# Reading an antibody interface on arsenate reductase

An aspartate sits in a loop just past a helix of arsenate reductase from Pseudomonadota, offering an antibody both a negative charge and a stretch of backbone to hold.

Target sequence: MVSMYGTPNCDTIKKARVWLELHDISYAFHNYKKEAMDAGLLHGWCKQVGWERLLNRRGLTWRKLADAQKQDVDLDKAVVLMCEYPSMIKRPVLLVDGHIEVGFSEQAYAGLFD

Starting antibody Fv: VH: QVQLVQSGAEVKKPGASVKVSCKGSGYNFKYNIMHWVRQAPGQRLEWIGEISPQHGVAKYNQKFKGRVTLTVDISASTAYMELSSLRSEDTAVYYCARAGGLRDEPRFREIWGQGTLVTVSS VL: DVVMTQSPLSLPVTPGEPASISCRSSQSLVDDIGLNTLNWYLQKPGQSPQLLIYGATLRASGVPDRFSGSGSGTDFTLKISRVEAEDVGVYYCMQKREYPHTFGQGTKVEIK

This is the structural model for those sequences.
């Protein structure tokens, strides 16, 4: 089962979706802002790839957090932040039969369907 | 190398059914949609339908009004197209195709089977 | 169904000369992510179709630079900058925007 998570207006998401469609790979798209992000799902993702790879700390939403929210981030705190602020979840996240791929590159995506 | 190999030519009488197989190799059969296309003599290409192997879900051209059934056997890397209640106008070459487009990755190139001639005559 | 209309239907050419084939669709082929879902195929005599152009403008693997695709929305063009003898056959446009996917009538390119 192939599933992509992200936001539809992101250029990287559009590139990833174009790649999948040009290769005729069927997938489900999940919009972070329209679907309540489950803490258990995010916890599972963090366990596989690490919360540092999933939490976007370079954007406006991160900059606007209170200093206490930014201090001493660990897995549990990262999951809470991503549930509260889905815009801080990196995108795209592609799930391919249990494998989690964060971000998009043609080389990485080609390797997932070996 | 990536290839699609189809079953051999068939001669059928009106009212019979035909089942054409299409075996894929050289790529992971599970993820790519398989398309079926036919071409009657002297006519344009005509899309029959498609099937997603991983989901087992097919979509059909309504022109065939439920006469076509698409299935897959993932373990055998084989897709099947069955067309029932055959008519003389179903005489055509039937193709399977796995769509793709990127030229730098052979596993994702568009590949067509060699075609299967189905002749319907009394 | 989306109707695909090719012009011309027959195109005799002299080797070395350019050729141009038009394809129009009865509705826009732009999908929800901005892709023009239009492919061009060549079917050489006795062979399976082969993809030339996908996404309206992108050349498929192994396709020479003399082939180019252009257009957007409903109007598309395939150009061959210098026709060679191996380019003979029937050219089809095909849309993947809507079900059922549909092909144009074909344009037969032959040496005159």
């Amino acid at each position: 089962m192939v599933s992509m998570y992200g936001t539809p207006n992101c250029d990287t998401i559009k590139k990833a979706r174009v790649w999948l469609e040009l290769h005729d790979i069927s997938y489900a798209f999940h919009n972070y802002k329209k679907e309540a992000m489950d803490a258990g799902l995010l916890h599972g993702w963090c366990k596989q790839v690490g919360w540092e790879r999933l939490l976007n700390r370079r954007g406006l939403t991160w900059r606007k957090l209170a200093d206490a929210q930014k201090q001493d981030v660990d897995l549990d705190k990262a999951v809470v932040l991503m549930c509260e602020y889905p815009s801080m979840i990196k995108r795209p996240v592609l799930l391919v039969d249990g494998h989690i791929e964060v971000g998009f590159s043609e080389q990485a995506y080609a390797g997932l369907f070996d | 190398q990536v290839q699609l190999v189809q079953s051999g030519a068939e001669v059928k009488k009106p009212g019979a059914s035909v089942k054409v197989s299409c075996k894929g190799s050289g790529y992971n059969f599970k993820y790519n949609i398989m398309h079926w296309v036919r071409q009657a003599p002297g006519q344009r290409l005509e899309w029959i339908g498609e099937i997603s192997p991983q989901h087992g879900v097919a979509k059909y051209n309504q022109k065939f009004k439920g006469r076509v059934t698409l299935t897959v056997d993932i373990s055998a890397s084989t897709a099947y197209m069955e067309l029932s209640s055959l008519r003389s106008e179903d005489t055509a070459v039937y193709y399977c195709a796995r769509a793709g487009g990127l030229r730098d990755e052979p596993r994702f190139r568009e590949i067509w089977g060699q075609g299967t001639l189905v002749t319907v005559s009394s | 169904d989306v109707v695909m209309t090719q012009s011309p239907l027959s195109l005799p050419v002299t080797p070395g000369e350019p050729a141009s084939i038009s394809c129009r669709s009865s509705q826009s082929l732009v999908d929800d992510i901005g892709l023009n879902t239009l492919n061009w195929y060549l079917q050489k005599p006795g062979q399976s179709p082969q993809l030339l152009i996908y996404g309206a403008t992108l050349r498929a693997s192994g396709v020479p630079d003399r082939f180019s695709g252009s257009g957007s929305g409903t109007d598309f063009t395939l150009k061959i900058s210098r026709v060679e003898a191996e380019d003979v056959g029937v050219y089809y446009c095909m849309q993947k925007r809507e079900y059922p996917h549909t092909f144009g009538q074909g344009t037969k390119v032959e040496i005159k």

HC and LC mark the antibody's heavy and light chains, each numbered sequentially. That aspartate is target Asp24, and at the start it met HC His35, LC Lys96 and the backbone of HC Ile33. Nothing was measured in a lab: every structure and outcome here was computed.

## 1. LC Ile33Val

Swapping LC Ile33 for valine was predicted to diminish binding. In CDR-L1, the isoleucine had rested against target Arg17, Val18 and Glu21. With valine, one carbon smaller, the complex could not be placed reliably, so lost packing was only a possible explanation.

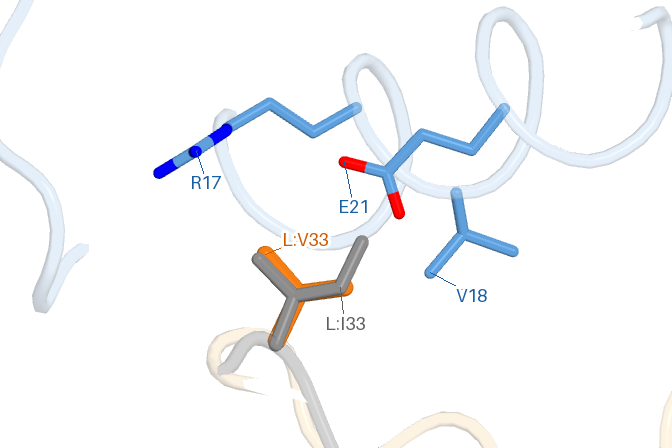
LC Ile33Val beside target Arg17, Val18 and Glu21, with the old side chain gray, the new one orange and target residues blue. The close-ups each come from a single predicted structure, whose polar contacts are dashed; the text follows the consensus of the predictions, so the two can differ.

## 2. HC Ala99His/LC Ile33Trp

The pair HC Ala99His/LC Ile33Trp was predicted to be severely damaging. HC Ala99 had touched target Asp24, while LC Ile33 lay along the helix. Both replacements were bulkier and may have crowded the interface, but no dependable model emerged and neither could be blamed alone. The start remained the current lead.

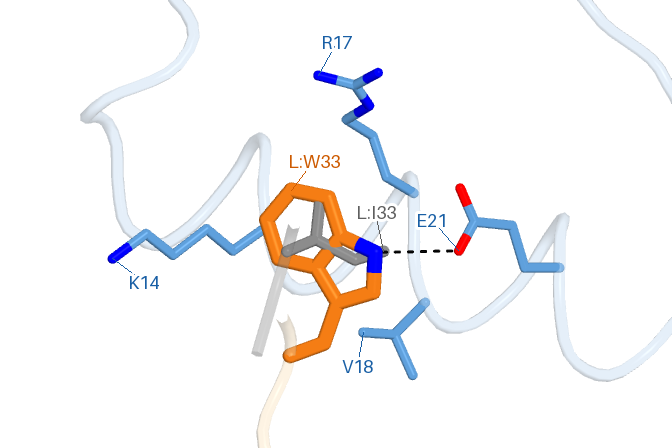
LC Ile33Trp with target Lys14, Arg17, Val18 and Glu21.

## 3. HC Phe108Val

HC Phe108Val was predicted to boost binding and became the current lead. In CDR-H3, phenylalanine had reached target Trp19, His23, Ala110 and Phe113; valine settled against Leu22 and His23. HC Ala99 also met target His23, HC Arg103 replaced HC Arg107 in the salt bridge to target Asp114, and HC Glu110 came near the like-charged target Asp24. The smaller side chain may have let the loop seat better overall.

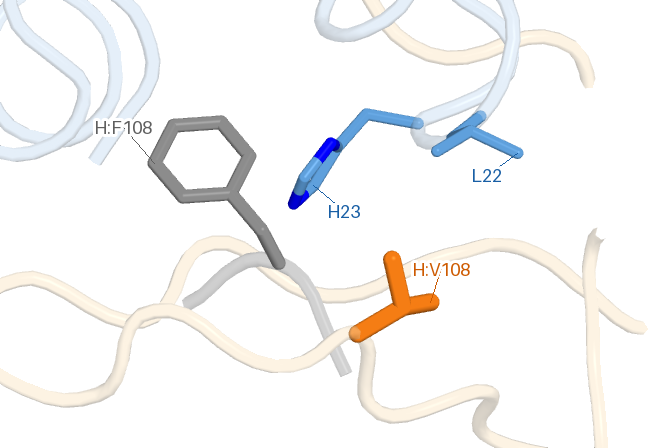
HC Phe108Val near target Leu22 and His23, with the old binder laid onto the new pose.

## 4. LC Ile33Val

On this new background, LC Ile33Val was predicted to be tolerated, without improving on the current lead. Valine kept target Arg17 and Val18 but let go of Glu21, while HC Ala99 touched target Asp24. Perhaps a better-seated CDR-H3 made the missing carbon matter less than in design 1. Isoleucine stayed.

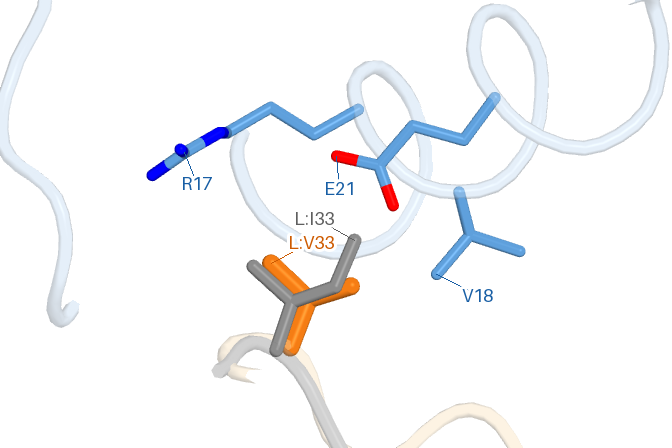
LC Ile33Val alongside target Arg17, Val18 and Glu21.

## 5. HC His55Asp

The CDR-H2 swap HC His55Asp was predicted to be advantageous and was carried forward. Histidine had leaned on target Met1, whereas the smaller, negatively charged aspartate had no consistent partner in this model. The contacts did not explain the gain.

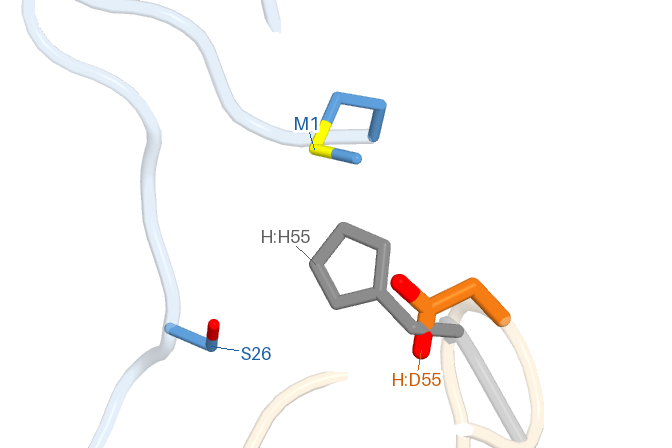
HC His55Asp with target Met1 and Ser26.

## 6. HC Gly100Val

Predicted binding was about the same with HC Gly100Val. Neither residue engaged the target consistently, which suggested that this CDR-H3 position had room for a side chain but nothing for it to hold. The current lead kept glycine.

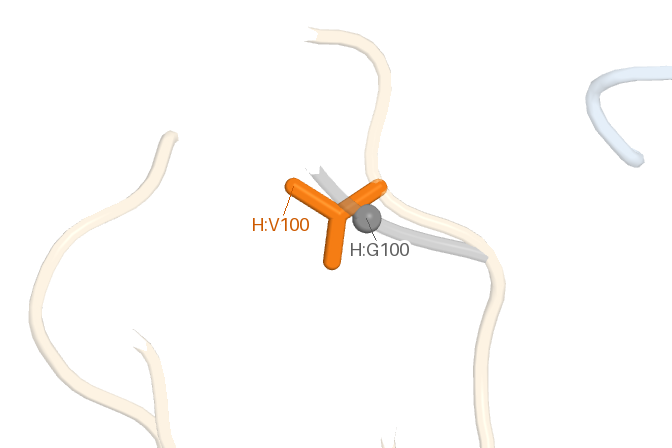
HC Gly100Val, with no target residue near enough to be drawn.

## 7. HC His35Leu/HC Val108Phe

Together, HC His35Leu/HC Val108Phe were predicted to diminish binding sharply and were dropped. Leucine's nonpolar side chain could not replace the hydrogen bond from CDR-H1 to target Asp24. The restored phenylalanine touched target His23 but not Leu22. Design 3 had already favored valine there, so the cost of losing HC His35 could not be separated out.

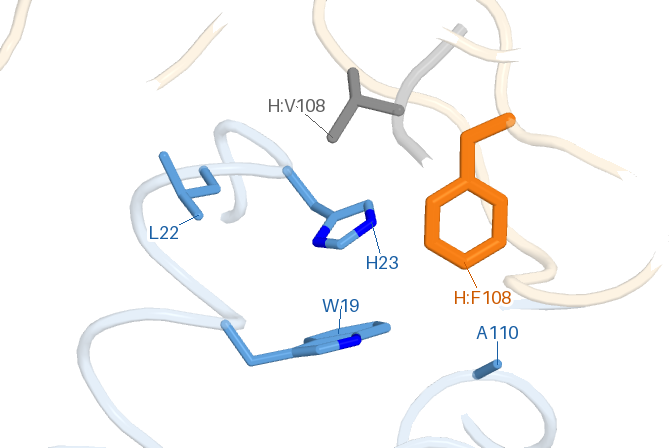
HC Val108Phe among target Trp19, Leu22, His23 and Ala110.

## 8. HC Tyr31His

HC Tyr31His was predicted to be damaging, and tyrosine stayed. This CDR-H1 tyrosine had spread across target Val2, Val96, Asp97 and Phe113, hydrogen bonding to Asp97. Histidine preserved that bond, but its packing shrank to Val96 and Phe113, and HC Gln54 lost its hydrogen bond to the backbone of target Val2. The larger ring's coverage therefore seemed to matter beyond the polar bond.

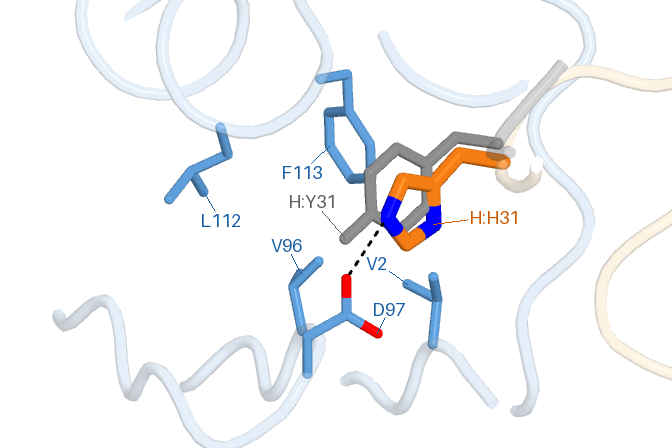
HC Tyr31His facing target Val2, Val96, Asp97, Leu112 and Phe113.

## 9. HC Val108Ser/LC Tyr54Phe

The combination HC Val108Ser/LC Tyr54Phe was predicted to be highly damaging and was set aside. Serine retained target His23 but lost Leu22, which the framework residue LC 54 touched with either ring. Putting a polar group beside that leucine was a plausible cause, although removing the tyrosine hydroxyl could also have contributed.

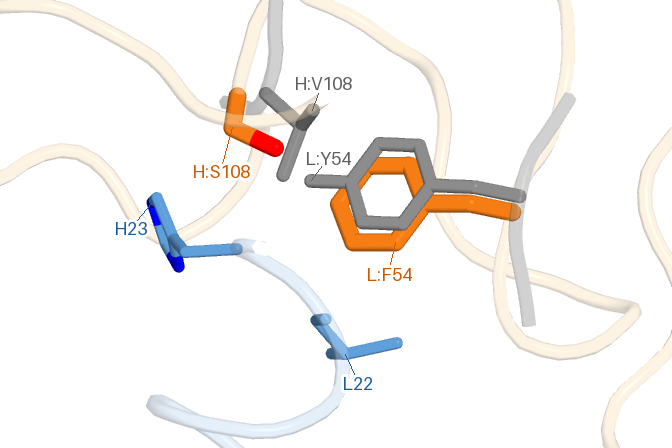
HC Val108Ser/LC Tyr54Phe around target Leu22 and His23.

## 10. LC Gly55Asp

A single swap in CDR-L2, LC Gly55Asp, was predicted to diminish binding greatly. Both residues only grazed target Leu22, but with aspartate present, HC Val108 lost target His23. A carboxylate is costly to shield from water, and placing one beside a leucine may have unsettled the nearby packing. Glycine was retained.

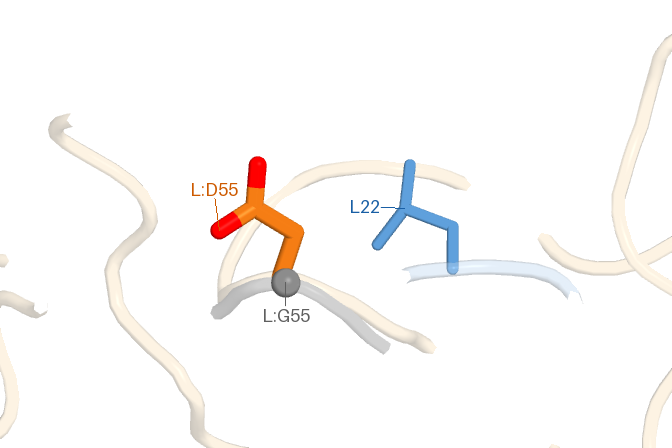
LC Gly55Asp next to target Leu22.

## 11. HC Asp55Asn

HC Asp55Asn was predicted to be neutral, leaving the current lead unchanged. Aspartate had lacked a steady partner, and asparagine merely brushed target Met1. Since the uncharged counterpart did about as well, the gain in design 5 probably did not depend on negative charge.

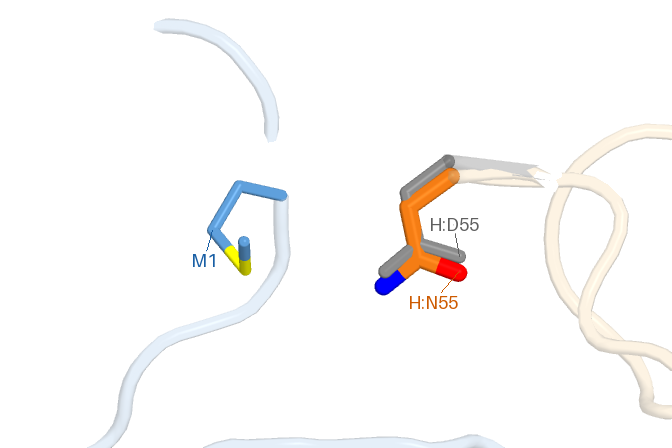
HC Asp55Asn near target Met1.

## 12. HC Gly101Val/LC Asp31Asn

HC Gly101Val/LC Asp31Asn was predicted to boost binding, and both swaps entered the current lead. Where glycine had made no lasting contact, valine nestled against target Trp19, His23, Ala110, Phe113 and Asp114, largely the surface once covered by HC Phe108. In CDR-L1, asparagine turned a like-charge encounter with target Glu21 into a hydrogen bond. Both changes made chemical sense, but neither was tested alone.

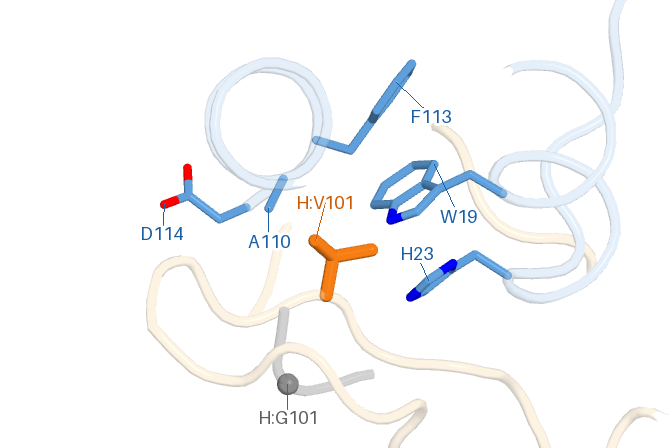
HC Gly101Val with target Trp19, His23, Ala110, Phe113 and Asp114.

## 13. HC Tyr31Glu/LC Tyr54Trp

The swaps HC Tyr31Glu/LC Tyr54Trp were predicted to be very damaging and were not kept. Glutamate held on to target Phe113 but gave up tyrosine's other packing and brought negative charge beside target Asp97. Tryptophan reached target Glu21 as well as Leu22, while LC Leu35 lost Leu22 and HC Val108 lost target His23. Repulsion, crowding or both could have been responsible.

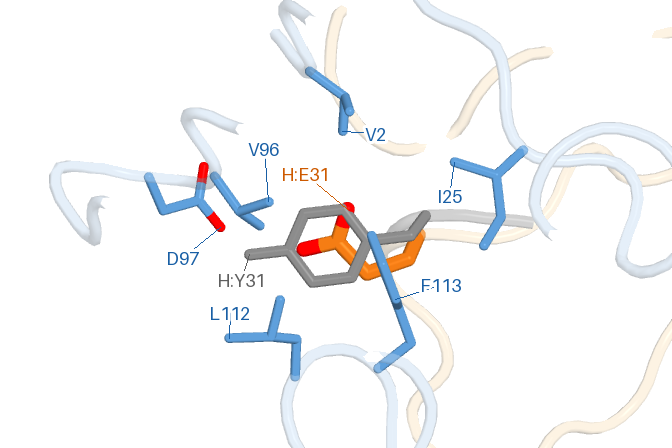
HC Tyr31Glu amid target Val2, Ile25, Val96, Asp97, Leu112 and Phe113.

## 14. HC Tyr31Ile

HC Tyr31Ile was predicted to diminish binding relative to the current lead. Isoleucine touched target Ile25 and Phe113, surrendering Val2, Val96 and the hydrogen bond to Asp97; HC Val101 also lost target Asp114. Hydrophobicity alone apparently could not replace a broad ring with a polar tip.

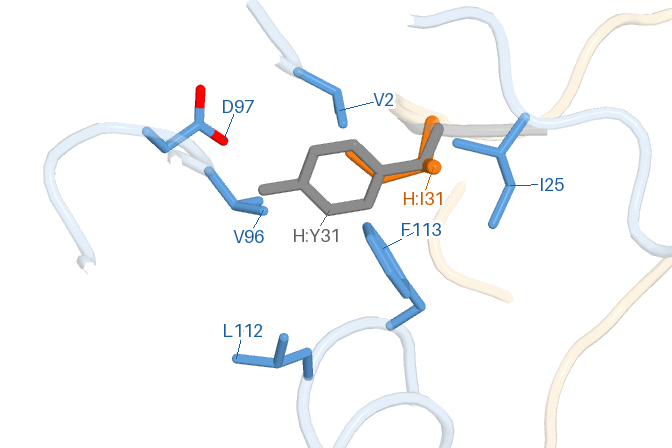
HC Tyr31Ile amid target Val2, Ile25, Val96, Asp97, Leu112 and Phe113.

## What the predictions favored

Design 12 was the best overall, with a confidently modelled interface and predicted binding far better than the start. It carried HC His55Asp/HC Gly101Val/HC Phe108Val/LC Asp31Asn.

Its sequence: VH: QVQLVQSGAEVKKPGASVKVSCKGSGYNFKYNIMHWVRQAPGQRLEWIGEISPQDGVAKYNQKFKGRVTLTVDISASTAYMELSSLRSEDTAVYYCARAGVLRDEPRVREIWGQGTLVTVSS VL: DVVMTQSPLSLPVTPGEPASISCRSSQSLVNDIGLNTLNWYLQKPGQSPQLLIYGATLRASGVPDRFSGSGSGTDFTLKISRVEAEDVGVYYCMQKREYPHTFGQGTKVEIK

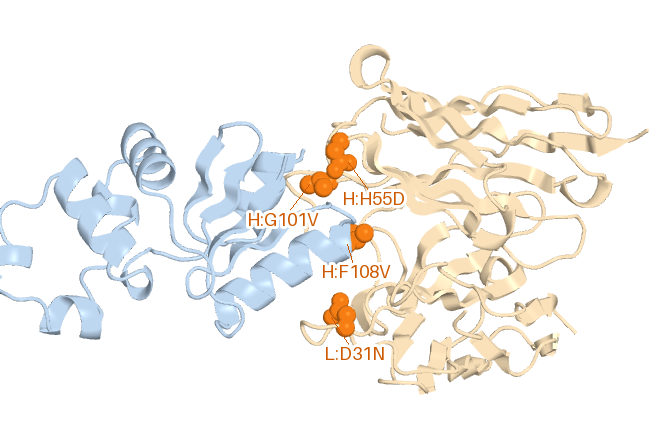
The whole final complex, with the target pale blue, the binder pale orange and side chains that differ from the start as orange spheres.

The predictions favored polar partners for the target's acids and compact nonpolar side chains along its helices. Target Asp24 stayed with HC His35, LC Lys96 and the HC Ile33 backbone, though none was tested alone. Target Asp97 paired with HC Lys30 and HC Tyr31, and that tyrosine outperformed histidine and isoleucine. HC Arg103 met target Asp114.

Around target Leu22 and His23, the preferred arrangement had valine at HC 108 and glycine at LC 55, with isoleucine at LC 33 farther along the helix. Valine at HC 101 and asparagine at LC 31 were favored as a pair, and HC 55 accepted aspartate or asparagine.

The predictions argued against aspartate beside target Leu22 and phenylalanine at HC 108. More tentatively, because those swaps came in pairs, they discouraged serine at HC 108, tryptophan along the helix, and acidic side chains facing target Glu21 or Asp97.